A binder at this site has to handle a surface where acidic and basic side chains sit among small nonpolar patches, spread over helices, loops and strands. Any charge it covers loses some water and needs a partner in return. The target is an FMN-dependent NADPH-azoreductase from Actinomycetes, and the binder is a nanobody. Structures and binding effects alike are computed, not measured.

Target sequence: MKIGIISGSVRQGRNSAHVARWVASSVKDLGLADVDFEVVPLADYQLPAFDSPISPMAATEPFENPEVARWGRTIASFDAYILVTPEYNHSVPGALKNAVDWLGRELHGKPIAFVSYGADGGVRATEHWRQIVANFEMIDIRSSIALGLFTDFDKDGIAPQPRRAAEIATLANSLVATTRRWQRDLTSQAA

Starting nanobody: EVQLQASGGGLVQAGGSLRLSCAASGRTISRLTFAWFRQAPGKEREFVTAIEWYYGDTSYTDSVKGRFTISRDNAKNTVYLEMNSLKPEDTAVYYCATGPGSLSAMRKNPSGANYWGQGTQVTVSS

The two are predicted to dock like this:
Amino acid sequence: MKIGIISGSVRQGRNSAHVARWVASSVKDLGLADVDFEVVPLADYQLPAFDSPISPMAATEPFENPEVARWGRTIASFDAYILVTPEYNHSVPGALKNAVDWLGRELHGKPIAFVSYGADGGVRATEHWRQIVANFEMIDIRSSIALGLFTDFDKDGIAPQPRRAAEIATLANSLVATTRRWQRDLTSQAA
Amino acid sequence: EVQLQASGGGLVQAGGSLRLSCAASGRTISRLTFAWFRQAPGKEREFVTAIEWYYGDTSYTDSVKGRFTISRDNAKNTVYLEMNSLKPEDTAVYYCATGPGSLSAMRKNPSGANYWGQGTQVTVSS
């Protein structure tokens, strides 16, 4: 099983990278059998503004833009996701929304969990993402993490409150269990 | 629902070549991963290779890497397995399978496959 930890900010030297590394370290320490976690920094992709005349859900072949194709290929390689998302202007970040707007089949039906951060923990961004991923028929995990900018960070980056360790363990175990159930259900239909 | 028809098996001398085909019919297959599995007599079914249809990414078990090539043809909705430098230990019933699971899921666990073709026999004589 391969799970993508998507670092959802393109701002250089920003909290998304710190949060994604903390998530990756925390889930590795759980020692989950046959589960590989991989960080995917959105900042590594030079994606244009979405301008396709073809819906990505209806596309029959990869888009010609090599950065769009590389993004889609990387996202398609995962069975499930942890989306690390800031909250910008009470909503989802524009660059991350644009990245998702290029996708269709790559996300369709797959499990996803959210780790948000912001002044109010980024909870509005998470709830907006739940609505967005419903269009892909994704399985969003009830467990989420809402990191407070003033309580879970210091001058050097992420400094999570002690309770966050139990929260990430609950989130990761729930995501893995949901992904295994989804894969088992697919196999039981193959009689 | 997807139906799979595997063909192209046969008897071949060691060092020879075969091409297997897996024709898919039914719904749109561009969301799917296709895999070949094989089962030798008295052994468990094992992963051989897989291709993710849309991006064309592939995975191979170590024992066939460099000798076997998986490919697909969009116009024919068909997956191919080119088998070169065949060895007696490649003797098995070969199954094609498909499902929405990733390459990683298909490689590690057959649970990534919903639909299975009937097998085709490959026999490599020494």

Numbering is sequential along each chain, with no antibody scheme. At the start, S30 and R31 of CDR1 meet target R105. In CDR2, Y54 lies against target T60 to P62, while Y55 and D57 meet the helix bearing target R73. CDR3 reaches target D36, D79, L186 and T187. Every swap is in the binder, and each mutant is built on the best design so far and compared with it.

Carrying Y55->E/Y115->F, the nanobody is predicted to be a far weaker binder than the starting design. Y55 rests against target P62, G72, R73 and A76 and hydrogen-bonds to target E106, whereas Y115 only grazes target A190. The mutant cannot be placed reliably. A carboxylate beside target E106 is a plausible cause, though this pair does not separate the swaps.

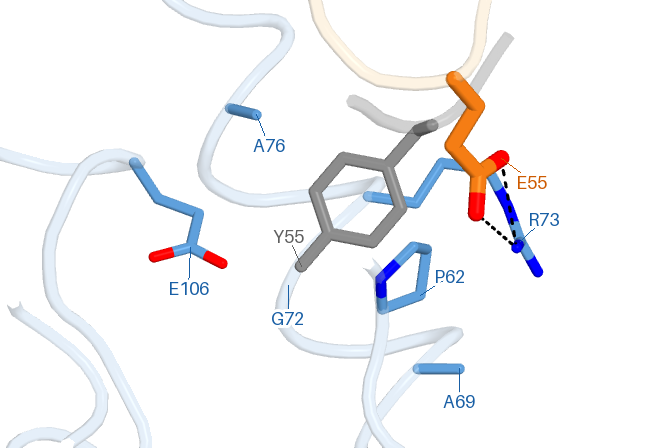
Y55->E, with the old side chain gray, the new one orange, and target residues including P62, R73 and E106 blue. Here and below, any dashes link polar atoms that lie close in one sampled model; some don't hold up in repeat predictions, and the text doesn't count them.

Predicted affinity for the D57->S/S111->E variant goes up. Position 57 gives up its salt bridge to target R73, position 111 its backbone hydrogen bond to target T187, and Y55 its backbone bond to target R73. Meanwhile, binder N114 gains a hydrogen bond to the backbone of target T187 and packing against T187 and A190. That shift may outweigh the losses, but neither swap can be credited alone. Both are carried forward.

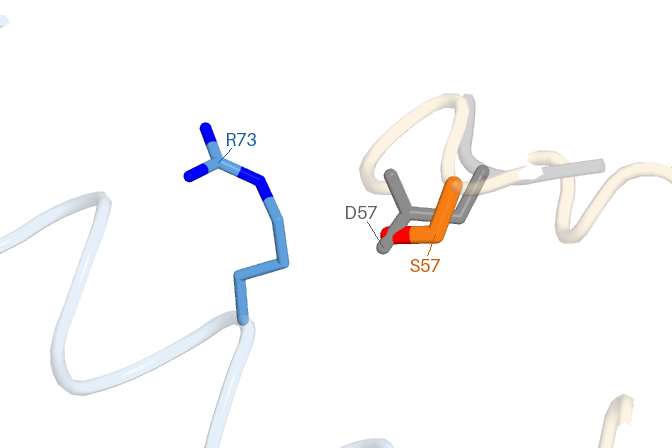
D57->S beside target R73.

Honestly, the S102->T mutant looks like an improvement in predicted binding. Threonine keeps serine's hydrogen bond to target D79, and the backbone of binder S30 picks up one to target R105. The branched side chain may hold the hydroxyl more steadily, although the local contacts show no difference. T102 is kept.

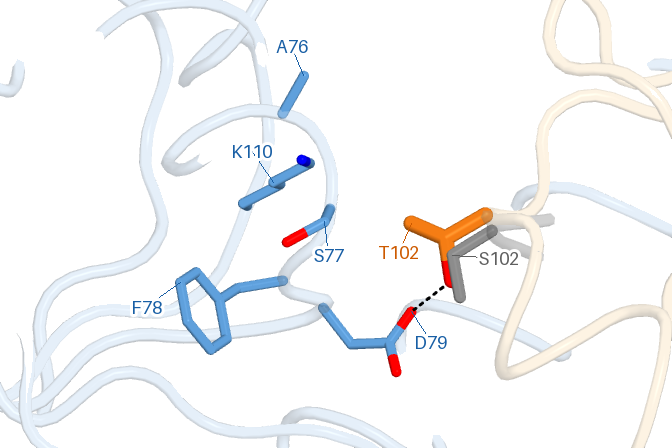
S102->T near target S77, F78, D79 and K110.

The computed binding outcome for T102->R, against the best design so far, is a large loss. Arginine replaces the hydrogen bond to target D79 with a salt bridge, but also brings its positive charge close to target K110. Repulsion and bulk probably cost more than the ion pair returns.

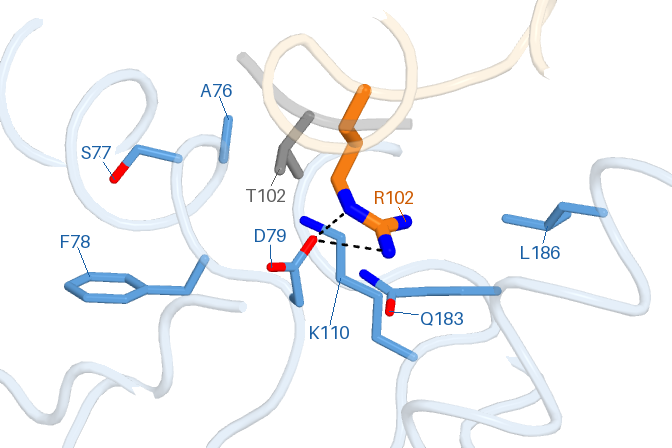
T102->R among target D79, K110, Q183 and L186.

With E111->T, the nanobody is expected to bind about as well as before. Both side chains only brush target T187, which suggests that neither contributes much directly. E111 stays.

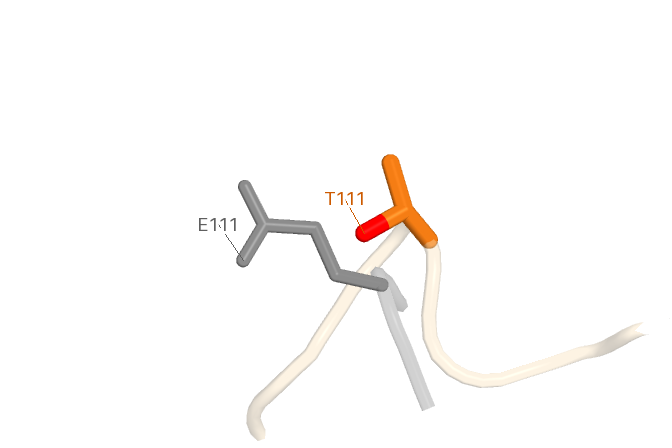
E111->T, with no target residue near enough to be drawn.

For R31->I/S57->I, predicted affinity goes down. R31 lies against target R105, despite their like charges, and hydrogen-bonds to target H108; isoleucine loses that bond and scarcely reaches R105. I57 adds packing against target R73 and S77, and binder Y55 and S104 gain hydrogen bonds to target R73 and D79, respectively. These mixed changes do not clearly explain the result, and neither swap is kept.

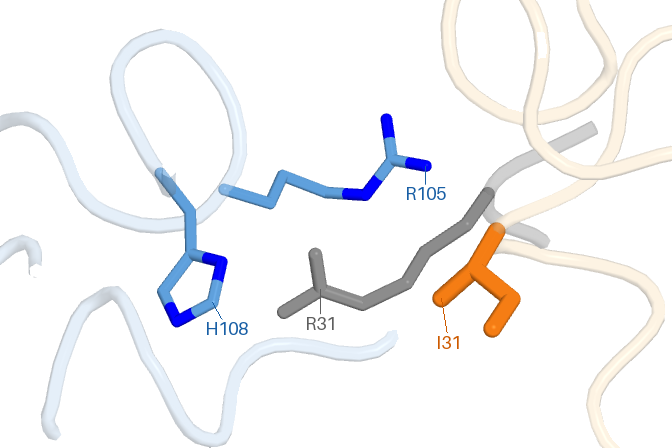
R31->I beside target R105 and H108.

On its own, Y55->E looks like a large step backward in modelled binding. No dependable pose emerges. The swap removes the ring that covers target P62, G72, R73 and A76, and would offer target E106 a like charge in place of a hydrogen-bond donor. It is enough by itself to account for the outcome of the earlier Y55->E/Y115->F mutant.

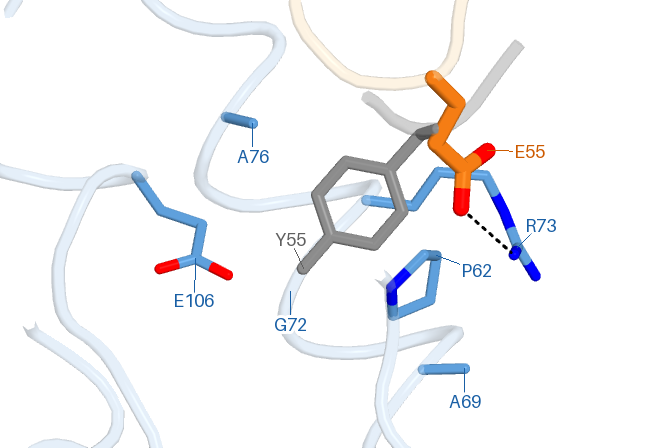
Y55->E among target P62, G72, R73, A76 and E106.

The predicted outcome for R31->K is a wash. Lysine makes little contact with target R105 and drops the hydrogen bond to target H108, while binder S30 loses its backbone bond to target R105. Those contacts therefore seem dispensable. The swap is not carried forward.

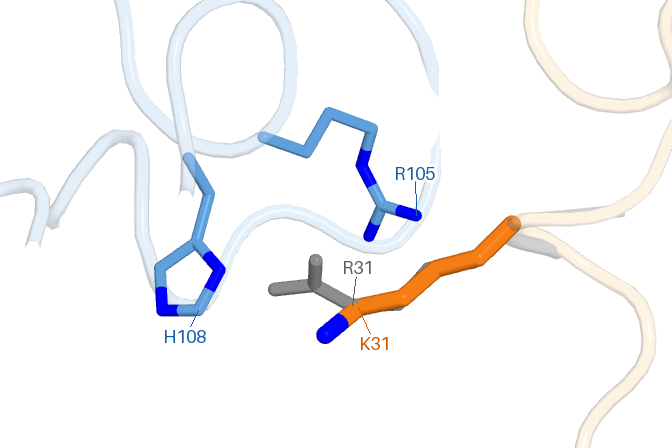
R31->K beside target R105 and H108.

Carrying R31->Y, the nanobody is predicted to bind much like the best design so far. Tyrosine lies against target R105 and hydrogen-bonds to it, removing the pairing of like charges. The bond to target H108 and the backbone bond from binder S30 to target R105 both go, so gains and losses may cancel. R31 stays.

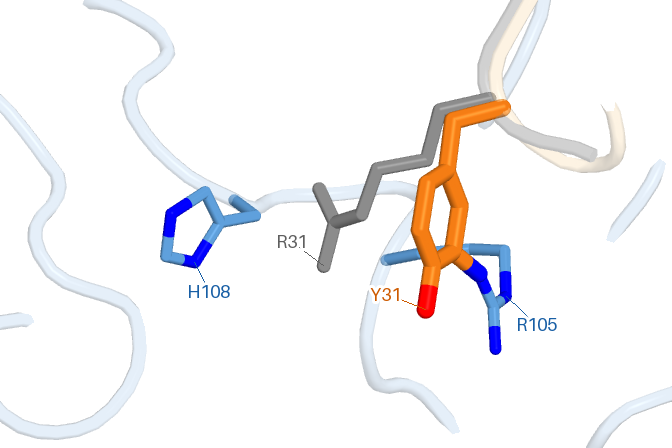
R31->Y beside target R105 and H108.

Predicted affinity for the Y55->G/S57->Q variant falls steeply, and its placement on the target is uncertain. Glycine strips away both the ring and the hydroxyl that bonds to target E106, and may loosen CDR2. S57 has only marginal contact with target R73, so position 55 is the likelier cause, though glutamine could contribute.

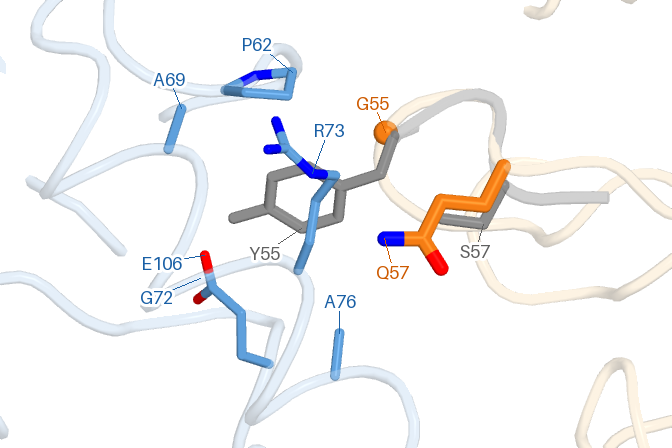
Y55->G/S57->Q with target P62, R73, A76 and E106.

The R31->K/Y55->F mutant looks like a major step backward in computed binding, with no trustworthy pose. Since R31->K alone changes little, suspicion falls on Y55->F. Phenylalanine keeps the ring and lacks only the hydroxyl, which suggests that the hydrogen bond to target E106 matters and that aromatic packing alone is not enough.

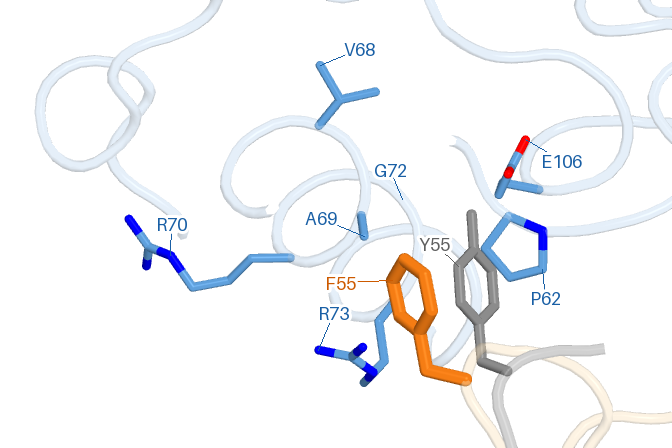
Y55->F laid onto the earlier design's pose, near target P62, G72, R73 and E106.

For A105->S/Y115->H, the modelled outcome is a wash. Binder position 105 only skims target D79 and Q183 as either residue. At 115, packing against target A190 gives way to a hydrogen bond with its backbone, perhaps an even trade at the rim of the interface. Neither swap is kept.

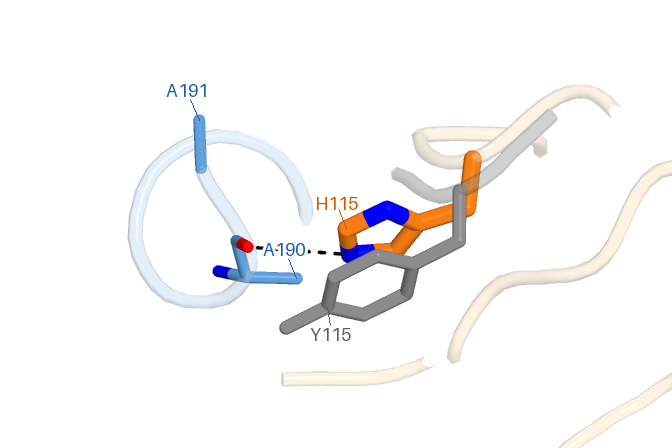
Y115->H beside target A190 and A191.

With T102->L, the nanobody is expected to be a far weaker binder. Leucine touches target D79 but cannot hydrogen-bond to it, probably leaving the carboxylate covered without a partner. Taken with serine, threonine and arginine, this points to a spot that suits a small side chain with a hydroxyl.

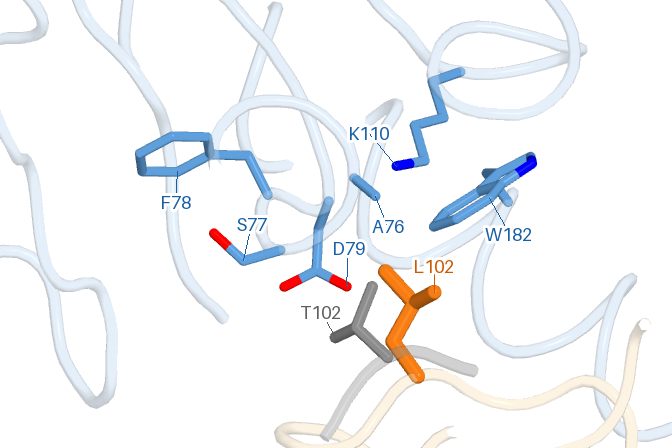
T102->L near target D79, K110 and W182.

Predicted affinity for the Y115->F variant stays about the same. Either ring rests against target A190, so this hydroxyl appears to add little, unlike the one on binder Y55. Y115 stays.

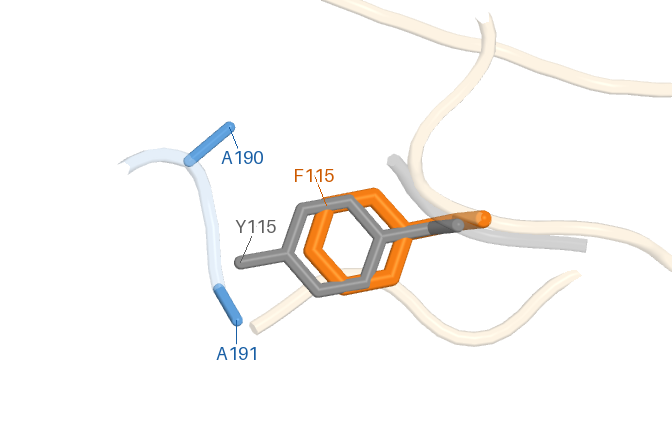
Y115->F beside target A190 and A191.

Honestly, the Y54->L/Y55->D mutant looks like a big step backward in predicted binding. Y54 covers target T60, E61, P62 and R105 and hydrogen-bonds to the E61 backbone. The mutant has no reliable pose to compare. Aspartate at 55 probably shares glutamate's problems near target E106, so the separate cost of losing Y54 is unknown.

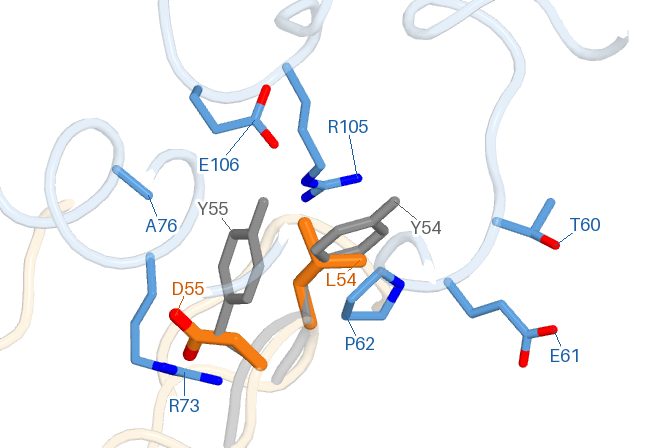
Y54->L/Y55->D laid onto the earlier design's pose, with target T60, E61, P62, R73 and E106.

The computed outcome for S30->D/Y55->I is a large loss, and no convincing complex is found. Aspartate removes the serine hydroxyl that bonds to target R105, although its charge could suit that neighbour. Isoleucine offers neither a flat ring nor a donor for target E106. The other mutants at 55 make that swap the likelier cause, without clearing S30->D.

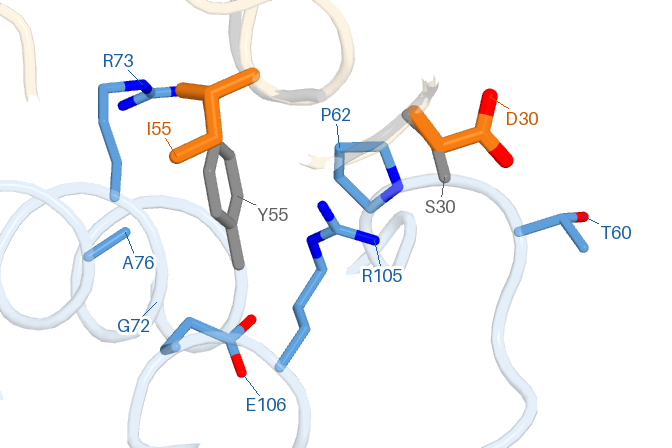
S30->D/Y55->I laid onto the earlier design's pose, with target P62, R73, R105 and E106.

Carrying R31->W/G112->F, the nanobody is predicted to be a stronger binder than the best design so far. Tryptophan gives up the bond to target H108 but lies against target R105 and E106 without arginine's like charge. Phenylalanine covers target Q183 and T187, where glycine hardly reaches T187. Added aromatic surface probably helps, though the share of each swap is unknown. Both are kept.

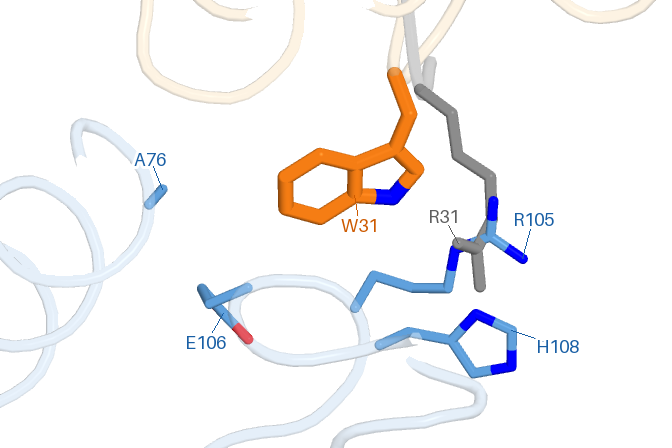
R31->W among target A76, R105, E106 and H108.

The best design overall carries R31->W/D57->S/S102->T/S111->E/G112->F. It is predicted to bind far better than the start, and its interface is modelled with confidence.

Final nanobody: EVQLQASGGGLVQAGGSLRLSCAASGRTISWLTFAWFRQAPGKEREFVTAIEWYYGSTSYTDSVKGRFTISRDNAKNTVYLEMNSLKPEDTAVYYCATGPGTLSAMRKNPEFANYWGQGTQVTVSS

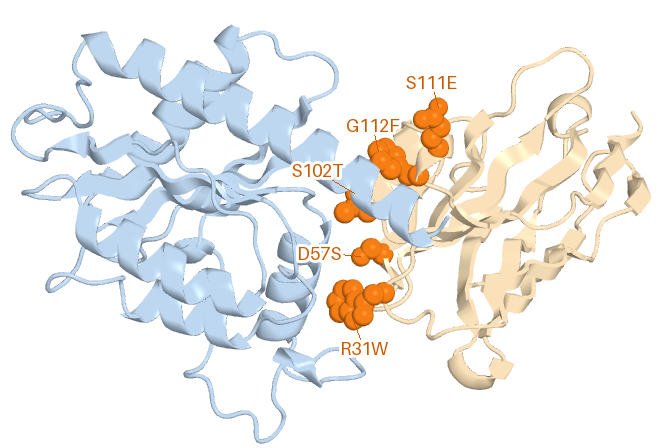
The whole final complex, with the target pale blue, the binder pale orange, and side chains that differ from the start as orange spheres.

Above all, the predictions favor tyrosine at binder position 55, with its ring against target P62 and the R73 helix and its hydroxyl on target E106. They also favor a small hydroxyl side chain at 102, preferably threonine, facing target D79. Tryptophan at 31 with phenylalanine at 112 is favored as a pair, as is serine at 57 with glutamate at 111, though threonine serves equally at 111. Position 115 tolerates the other rings tried.

Supporting contacts, none tested alone, come from binder Y54 on the target's T60 to P62 loop, P100 on target L186, K108 on target D36, and N114 on target T187 and A190. The predictions argue against replacing Y55, even with phenylalanine, against a bulky or positive side chain at 102, and against paired isoleucines at 31 and 57. They also give no reason to pursue a salt bridge for its own sake on this charged surface.